# Mutating a helical minibinder against a bacterial isoleucine patch protein

The site posed a problem of mixed chemistry: leucine, methionine and aromatic side chains lay among charged ones, so a binder had to cover oily surface without stranding a charge. The target was a bacterial carbonic anhydrase or acetyltransferase of the isoleucine patch superfamily, and the binder was a 67-residue minibinder with two helices joined by a loop. Every structure and binding outcome here was computed, and none was measured.

Target sequence: MYLMPGSNLLPYKGKTPKLAEGVFAASGAQLIGDLEVGRDSSFWFNTVARGDCYYIRIGERSNVQDGTVIHVTNSKHASIIGDDVTIGHGAVIHGCEIGNGCLVGMGAIIMDGAKIGERCLIGAGTLVPPGKSYPPESLIKGTPGKAVRALTDDELKFLKTSVDYYLDYKSHYVPHS

Starting binder: MTEEEKENKELLEIFIESFKHAAKSFEEAIEEAAGRGEELPEKESYFFLGFLAFDLKDIINTLKKMQ

Predicted structure:
Amino acid sequence: MYLMPGSNLLPYKGKTPKLAEGVFAASGAQLIGDLEVGRDSSFWFNTVARGDCYYIRIGERSNVQDGTVIHVTNSKHASIIGDDVTIGHGAVIHGCEIGNGCLVGMGAIIMDGAKIGERCLIGAGTLVPPGKSYPPESLIKGTPGKAVRALTDDELKFLKTSVDYYLDYKSHYVPHS
Amino acid sequence: MTEEEKENKELLEIFIESFKHAAKSFEEAIEEAAGRGEELPEKESYFFLGFLAFDLKDIINTLKKMQ
């Protein structure tokens, strides 16, 4: 793993973030407490993942882009993010479950108890209400977020492509050994 | 007003608002890079353009349904 100067890995009440091999954290990233992160996942500039009053789990090859905040609700709502998830700039991920392969658009807000099925595309600026569940391969947009249609093949490819782009981007910052 | 007409109007508003959010995000990314004396990397530009293209297709298709 590689933590850029200016990133912080902070314990909370005896729990320290557990980061697997290949994890990258950019400057300004704040990784706190009961946080577990799978292989090759990344936290970009000025992100916050704060597992203080409950836990955060993030799978493999997922990227958390600039300015995104991941938090939880004490003893009620953990944040659980799967493998191959892209979370765009400035999102708020709060006490929810995000299935594998999803793309969360920039500025989206996903609230407590929401459950997003696998390979969904959440549009930029979407507000996902508390407790709302969405089937796999849905296009989710609006305020409040609605499953407006199934994803097209091009959109499903775009979900995978976004993961590949961010794995490539982090290679510029991670020293080879 | 029919349920179909109401639904299409609602979808159109959703897709237009989504397009506005994606366009604003792209604009902010360009401005941030410019503030560093840089241009947005090509792959990052394609990422933003993908969002815009999907929204534009949905807007056009919804407009066609409303005619």

Each mutant was made from the best design so far and compared with it. Mutated residues always belong to the binder.

## Mutant 1: arginine in place of Glu32, isoleucine in place of Phe47 and Phe54

Glu32, in the first helix, had no lasting partner. In the second, Phe47 lay against the target's Thr86, Leu103, Phe158 and Ser162, and Phe54 against its Asp154, Glu155 and Phe158. The three mutations made for a better predicted binder and were carried forward.

Arg32 reached the target's His89, both isoleucines kept contact with Phe158, and the binder's Ile47 and Tyr46 met Tyr165. The binder's Asp58 also no longer sat near the like charge of Glu155. No single mutation could take the credit.

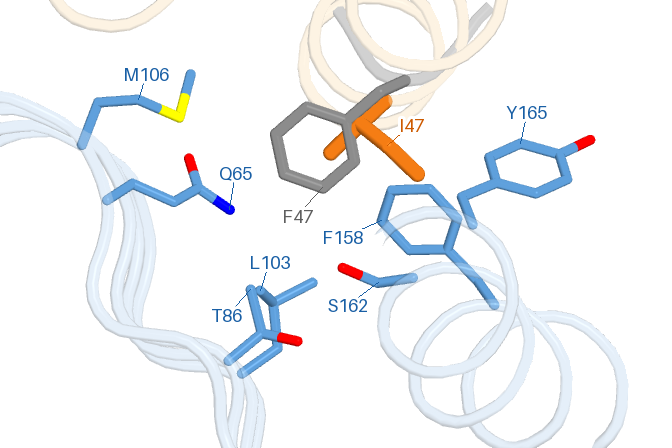
Isoleucine (new side chain, orange) in place of Phe47 (old, gray), with target residues including Leu103, Phe158 and Tyr165 in blue. Each close-up shows one of several predicted models, with close polar atoms joined by dashes; the text follows the consensus of the predictions, so the two can differ.

## Mutant 2: tyrosine in place of Phe48

Phe48, in the second helix, touched the target's His89 and Met106. Tyrosine weakened predicted binding. It kept Met106 and hydrogen-bonded to His89, but that bond perhaps failed to repay the cost of taking a hydroxyl out of water.

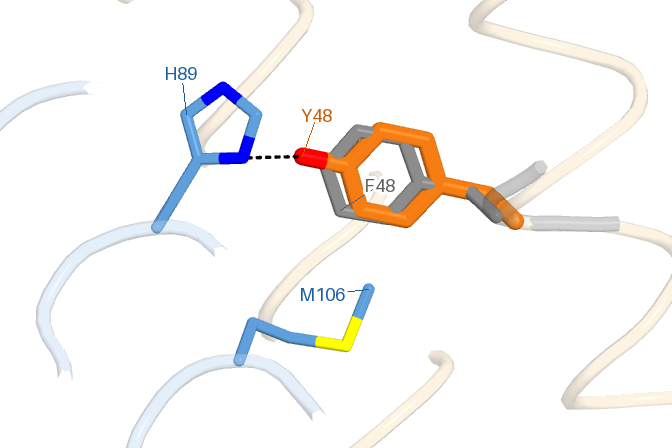
Tyrosine in place of Phe48, with the target's His89 and Met106.

## Mutant 3: valine in place of Arg36, phenylalanine in place of Pro41, asparagine in place of Tyr46

Arg36 touched the target's Phe45 and paired with its Asp66. Pro41, in the loop, rested on the target's Tyr169, and Tyr46 on its Tyr165. After these mutations, the binder likely bound far more loosely. It could not be placed reliably, which left the cause open.

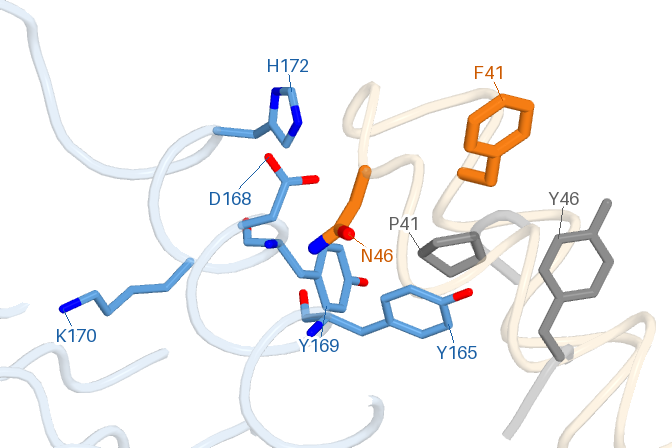
Phenylalanine in place of Pro41 and asparagine in place of Tyr46, overlaid on the earlier pose near the target's Tyr165 and Tyr169.

## Mutant 4: tyrosine in place of Leu11

Leu11, early in the first helix, lay against the target's Val148. The tyrosine form was predicted to grip less tightly. The ring kept Val148 and added Lys146, so the contacts did not explain the decline.

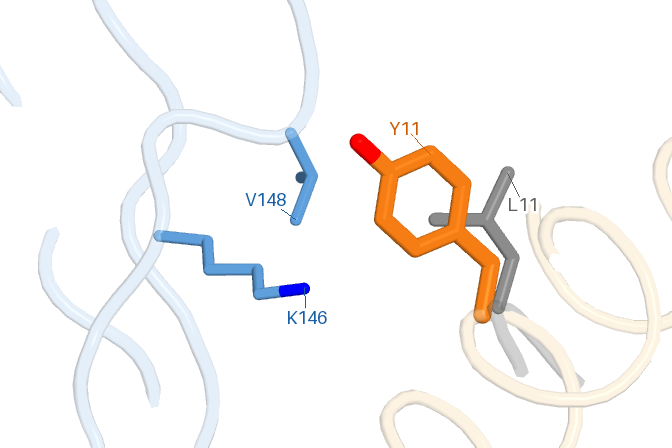
Tyrosine in place of Leu11, with the target's Lys146 and Val148.

## Mutant 5: tyrosine in place of Phe26, glutamate in place of Gly35, phenylalanine in place of Ile47

Phe26 and Gly35 had no regular partners, while Ile47 touched the target's Phe158, Ser162 and Tyr165. Against the best design so far, this mutant was computed to bind more weakly.

Phe47 pointed toward the target's Gln65, Thr86 and Leu103, leaving Phe158 and Tyr165, and the binder's Tyr46 lost Tyr165 too. This agreed with mutant 1 in suggesting that isoleucine fitted better, though neither isolated it.

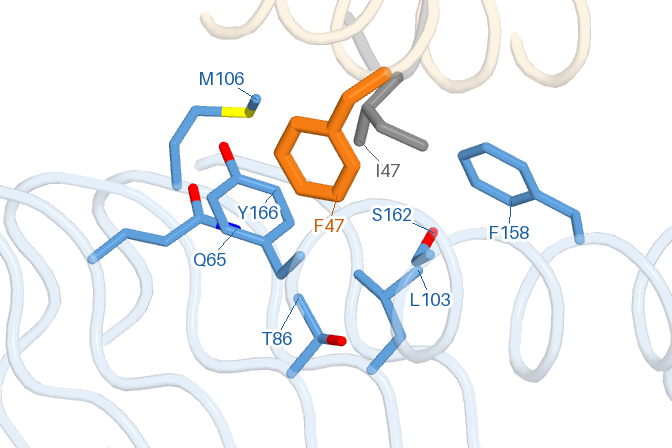
Phenylalanine in place of Ile47, near the target's Gln65, Thr86 and Leu103.

## Mutant 6: tyrosine in place of Arg32

Arg32 leaned on the target's His89. Tyrosine made for a much worse predicted binder, and no dependable arrangement emerged. Since the starting glutamate had been tolerated without that contact, the rigid ring itself was probably the trouble.

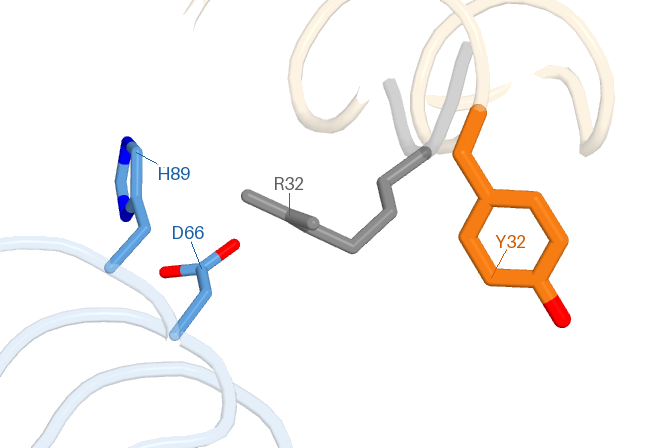
Tyrosine in place of Arg32, overlaid on the earlier pose near the target's Asp66 and His89.

## Mutant 7: glutamate in place of Ser25, methionine in place of Gly50, glutamine in place of Ile54

Ser25 touched the target's Met106, Gly50 grazed its Phe158, and Ile54 lay against its Glu155 and Phe158. Together, the mutations weakened modelled binding.

Met50 settled against Phe158, while Gln54 left that ring and hydrogen-bonded to the target's Lys141 and Glu155. Losing nonpolar cover at 54 may have hurt, as may setting charged Glu25 against Met106.

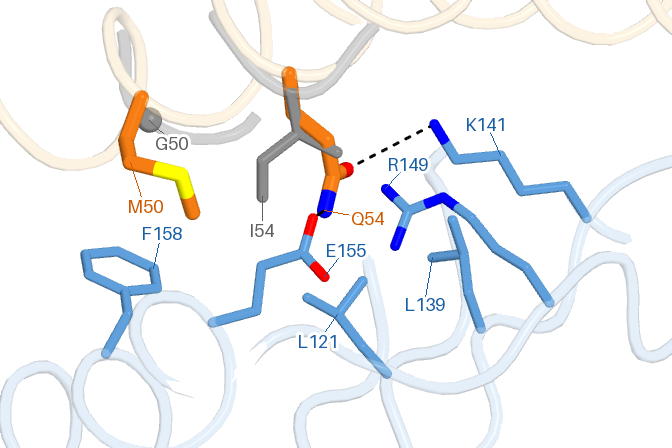
Glutamine in place of Ile54 and methionine in place of Gly50, near the target's Lys141, Glu155 and Phe158.

## Mutant 8: tyrosine in place of Pro41

Pro41 sat against the target's Tyr169. With tyrosine there, the binder likely bound far more loosely, and its position became uncertain. With mutant 3, this suggested that the loop needed proline's rigidity or lacked room for an aromatic ring.

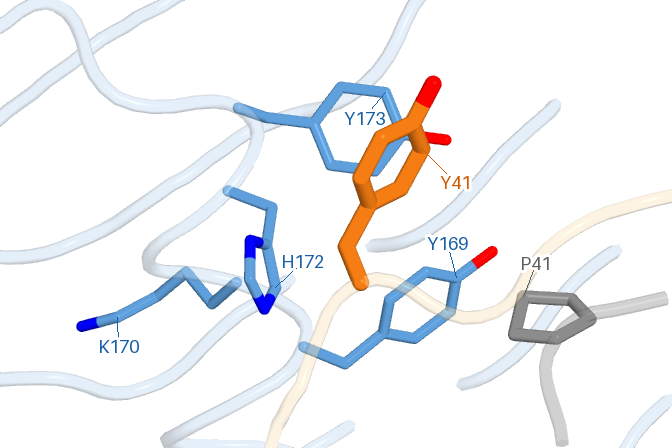
Tyrosine in place of Pro41, overlaid on the earlier pose near the target's Tyr169 and Tyr173.

## Mutant 9: valine in place of Ala22 and Phe51, glutamate in place of Ile54

Ala22 brushed the target's Met106 and Ala124. Phe51 covered its Leu103, Gly105, Met106, Leu121 and Phe158, and Ile54 touched its Glu155 and Phe158. This form was predicted to grip much less tightly.

No trustworthy complex was obtained. Val51 may have left a hydrophobic hollow, and Glu54 may have repelled Glu155, but the effects were not separated.

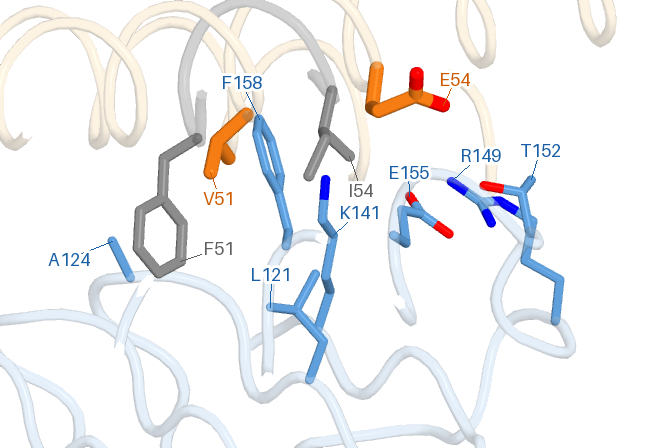
Valine in place of Phe51 and glutamate in place of Ile54, near the target's Leu121, Glu155 and Phe158.

## Mutant 10: aspartate in place of Glu10, tyrosine in place of Gly50

Glu10 formed a salt bridge with the target's Lys146, and Gly50 only skimmed its Phe158. Compared with the best design so far, predicted binding was far weaker, with no settled placement. Aspartate might have been too short, or tyrosine too bulky.

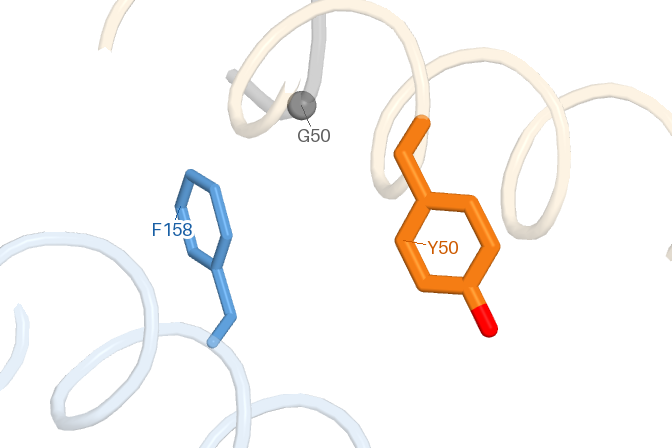
Tyrosine in place of Gly50, overlaid on the earlier pose beside the target's Phe158.

## Mutant 11: lysine in place of Gly50

Gly50, in the second helix, offered no side chain to the target's Phe158. Lysine made for a better predicted binder and was kept.

Its hydrocarbon stem lay along Phe158 and its amine paired with the target's Asp154, while the binder's Ile47 lost Ser162. A flexible, charged chain probably suited an aromatic ring beside an acid, and lysine also favors helices more than glycine does.

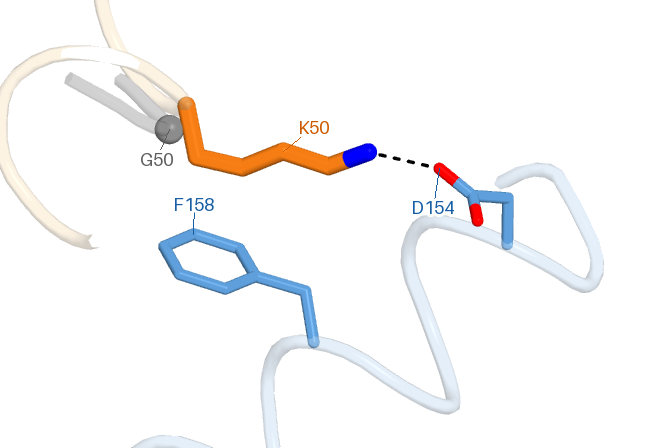
Lysine in place of Gly50, with the target's Asp154 and Phe158.

## Mutant 12: asparagine in place of His21, alanine in place of Ser25, histidine in place of Phe48

His21 lay over the target's Ala124 and Gly125, while Ser25 and Phe48 touched its Met106. The mutations greatly weakened predicted binding. The binder could not be positioned with confidence, perhaps because both partners of Met106 had changed.

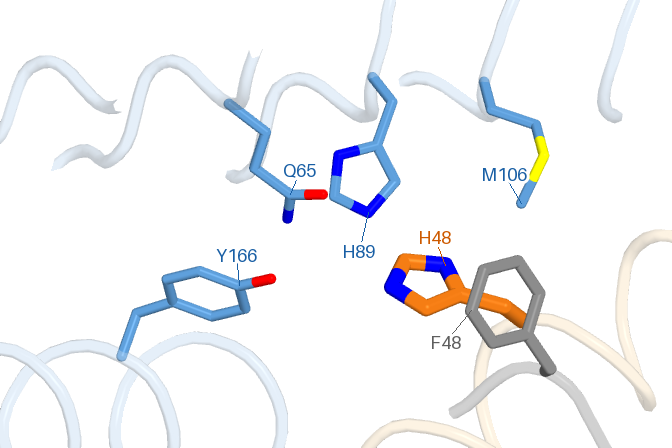
Histidine in place of Phe48, near the target's His89 and Met106.

## Mutant 13: asparagine in place of His21

His21, midway along the first helix, touched the target's Ala124 and Gly125. With asparagine alone, the binder likely bound about as before, and the mutation was not kept. Asn21 held both contacts and hydrogen-bonded to the Ala124 backbone, so either polar residue seemed to serve.

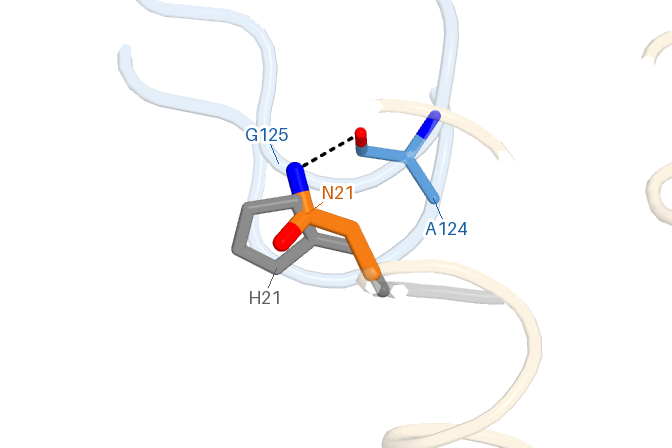
Asparagine in place of His21, with the target's Ala124 and Gly125.

## Mutant 14: histidine in place of Phe48

Phe48 rested on the target's Met106. The histidine form was predicted to grip far less tightly and had no reliable placement. This mutation could alone account for mutant 12 and, like tyrosine, suggested that a polar ring was unwelcome beside the methionine.

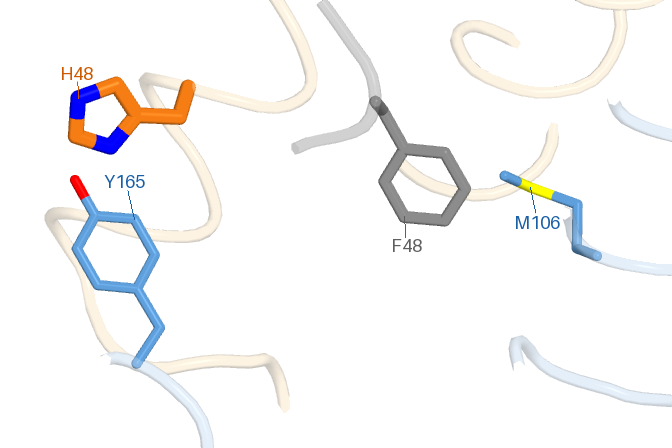
Histidine in place of Phe48, overlaid on the earlier pose near the target's Met106 and Tyr165.

## Mutant 15: asparagine in place of His21, glycine in place of Ala34

His21 met the target's Ala124 and Gly125, whereas Ala34 had no stable partner. Beside the best design so far, this mutant was computed to bind far more weakly, in no well-defined position. Since Asn21 alone had been neutral, suspicion fell on glycine loosening the first helix.

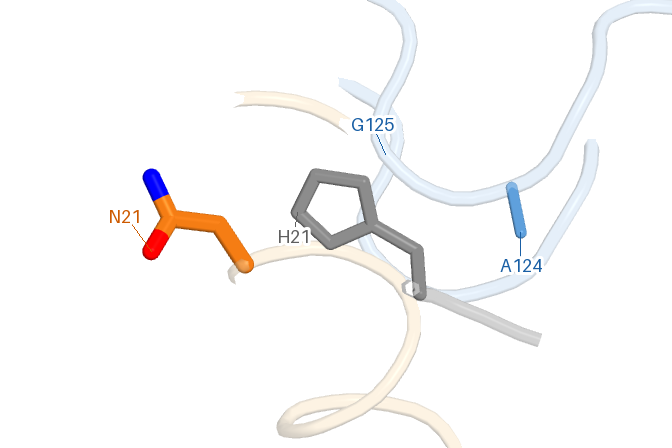
Asparagine in place of His21, overlaid on the earlier pose near the target's Ala124 and Gly125.

## Mutant 16: histidine in place of Phe15, asparagine in place of Ser45

Phe15 lay against the target's Lys141 and Val148, and Ser45 made no lasting contact. The pair made for a better predicted binder and was carried forward.

His15 kept both contacts and hydrogen-bonded to Lys141, which also gained a salt bridge from the binder's Asp58. A polar ring plausibly suited this lysine, although Asn45, still without a partner, could have contributed.

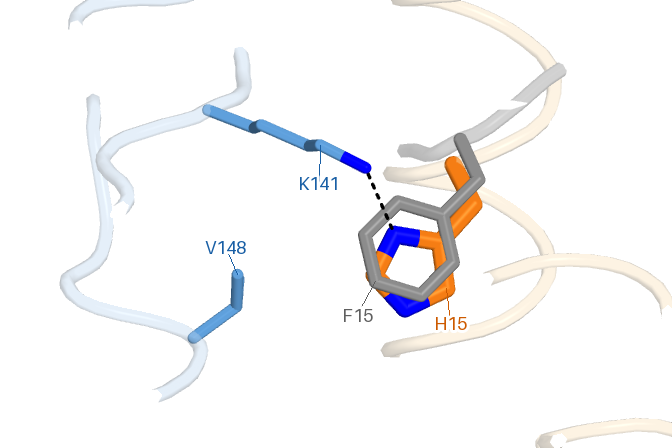
Histidine in place of Phe15, with the target's Lys141 and Val148.

## Mutant 17: glycine in place of Tyr46

Tyr46, in the second helix, touched the target's Phe158 and Tyr165. Glycine left predicted binding about unchanged and was not kept. Those contacts vanished, as did the bridge from the binder's Glu10 to the target's Lys146, suggesting that they contributed little.

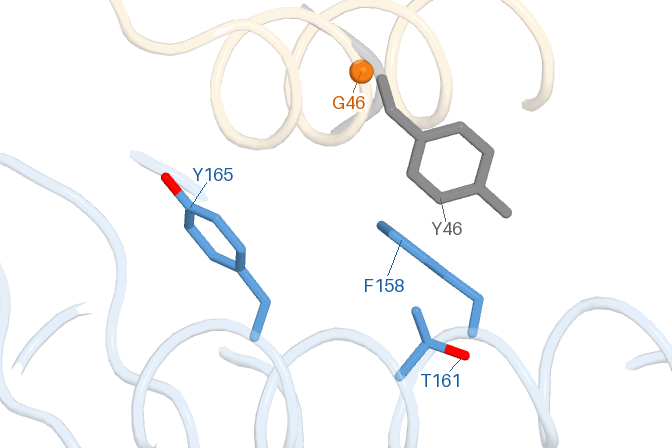
Glycine in place of Tyr46, with the target's Phe158, Thr161 and Tyr165.

## Mutant 18: tyrosine in place of Lys50, tryptophan in place of Phe51 and Ile54

All three original residues touched the target's Phe158, with Phe51 also covering its Leu103, Gly105 and Leu121, and Ile54 its Glu155. After these mutations, the binder likely bound much more loosely.

Tyr50 and Trp54 stayed on Phe158, but Trp51 left it and reached the target's Ile122 and Gly123. The binder's Tyr46 lost its contacts. The large rings may have crowded one another.

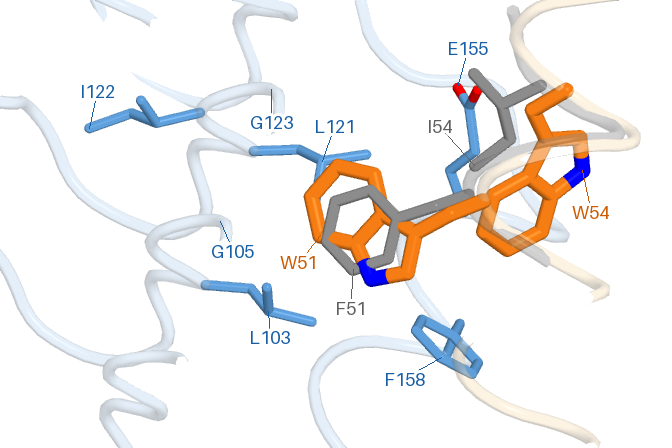
Tryptophan in place of Phe51 and Ile54, near the target's Leu121, Ile122 and Phe158.

## The best design and what the target wanted

The best design was mutant 16, predicted to bind far better than the start, with a confidently modelled interface. It carried His15, Arg32, Asn45, Ile47, Lys50 and Ile54.

Final binder: MTEEEKENKELLEIHIESFKHAAKSFEEAIERAAGRGEELPEKENYIFLKFLAIDLKDIINTLKKMQ

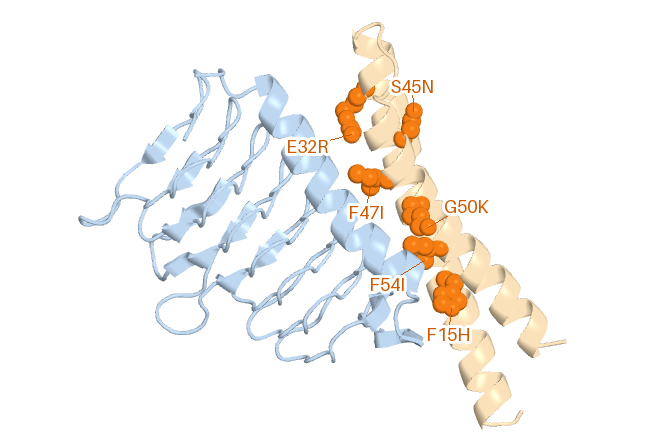
The final complex, with the target pale blue, the binder pale orange and side chains that differ from the start as orange spheres.

The predictions favored a nonpolar center on the binder's second helix: Phe48 on the target's Met106, Phe51 over its Leu103, Gly105 and Leu121, and Ile47 and Ile54 against its Phe158. Of these, only position 48 was tested alone. Lysine at 50 helped by itself, although only its Phe158 contact persisted in the final model.

Around that center, they favored polar partners: His15, Asp55 and Asp58 for the target's Lys141, Asp58 also for its Arg149, and Lys43 for its Asp168. The binder's position 21 accepted histidine or asparagine, and the ring at 46 was dispensable.

The predictions argued against polar rings at binder position 48 and tyrosine at 11, 32 or 41. Less directly, they disfavored glycine at 34 and added aromatic bulk at 50, 51 and 54.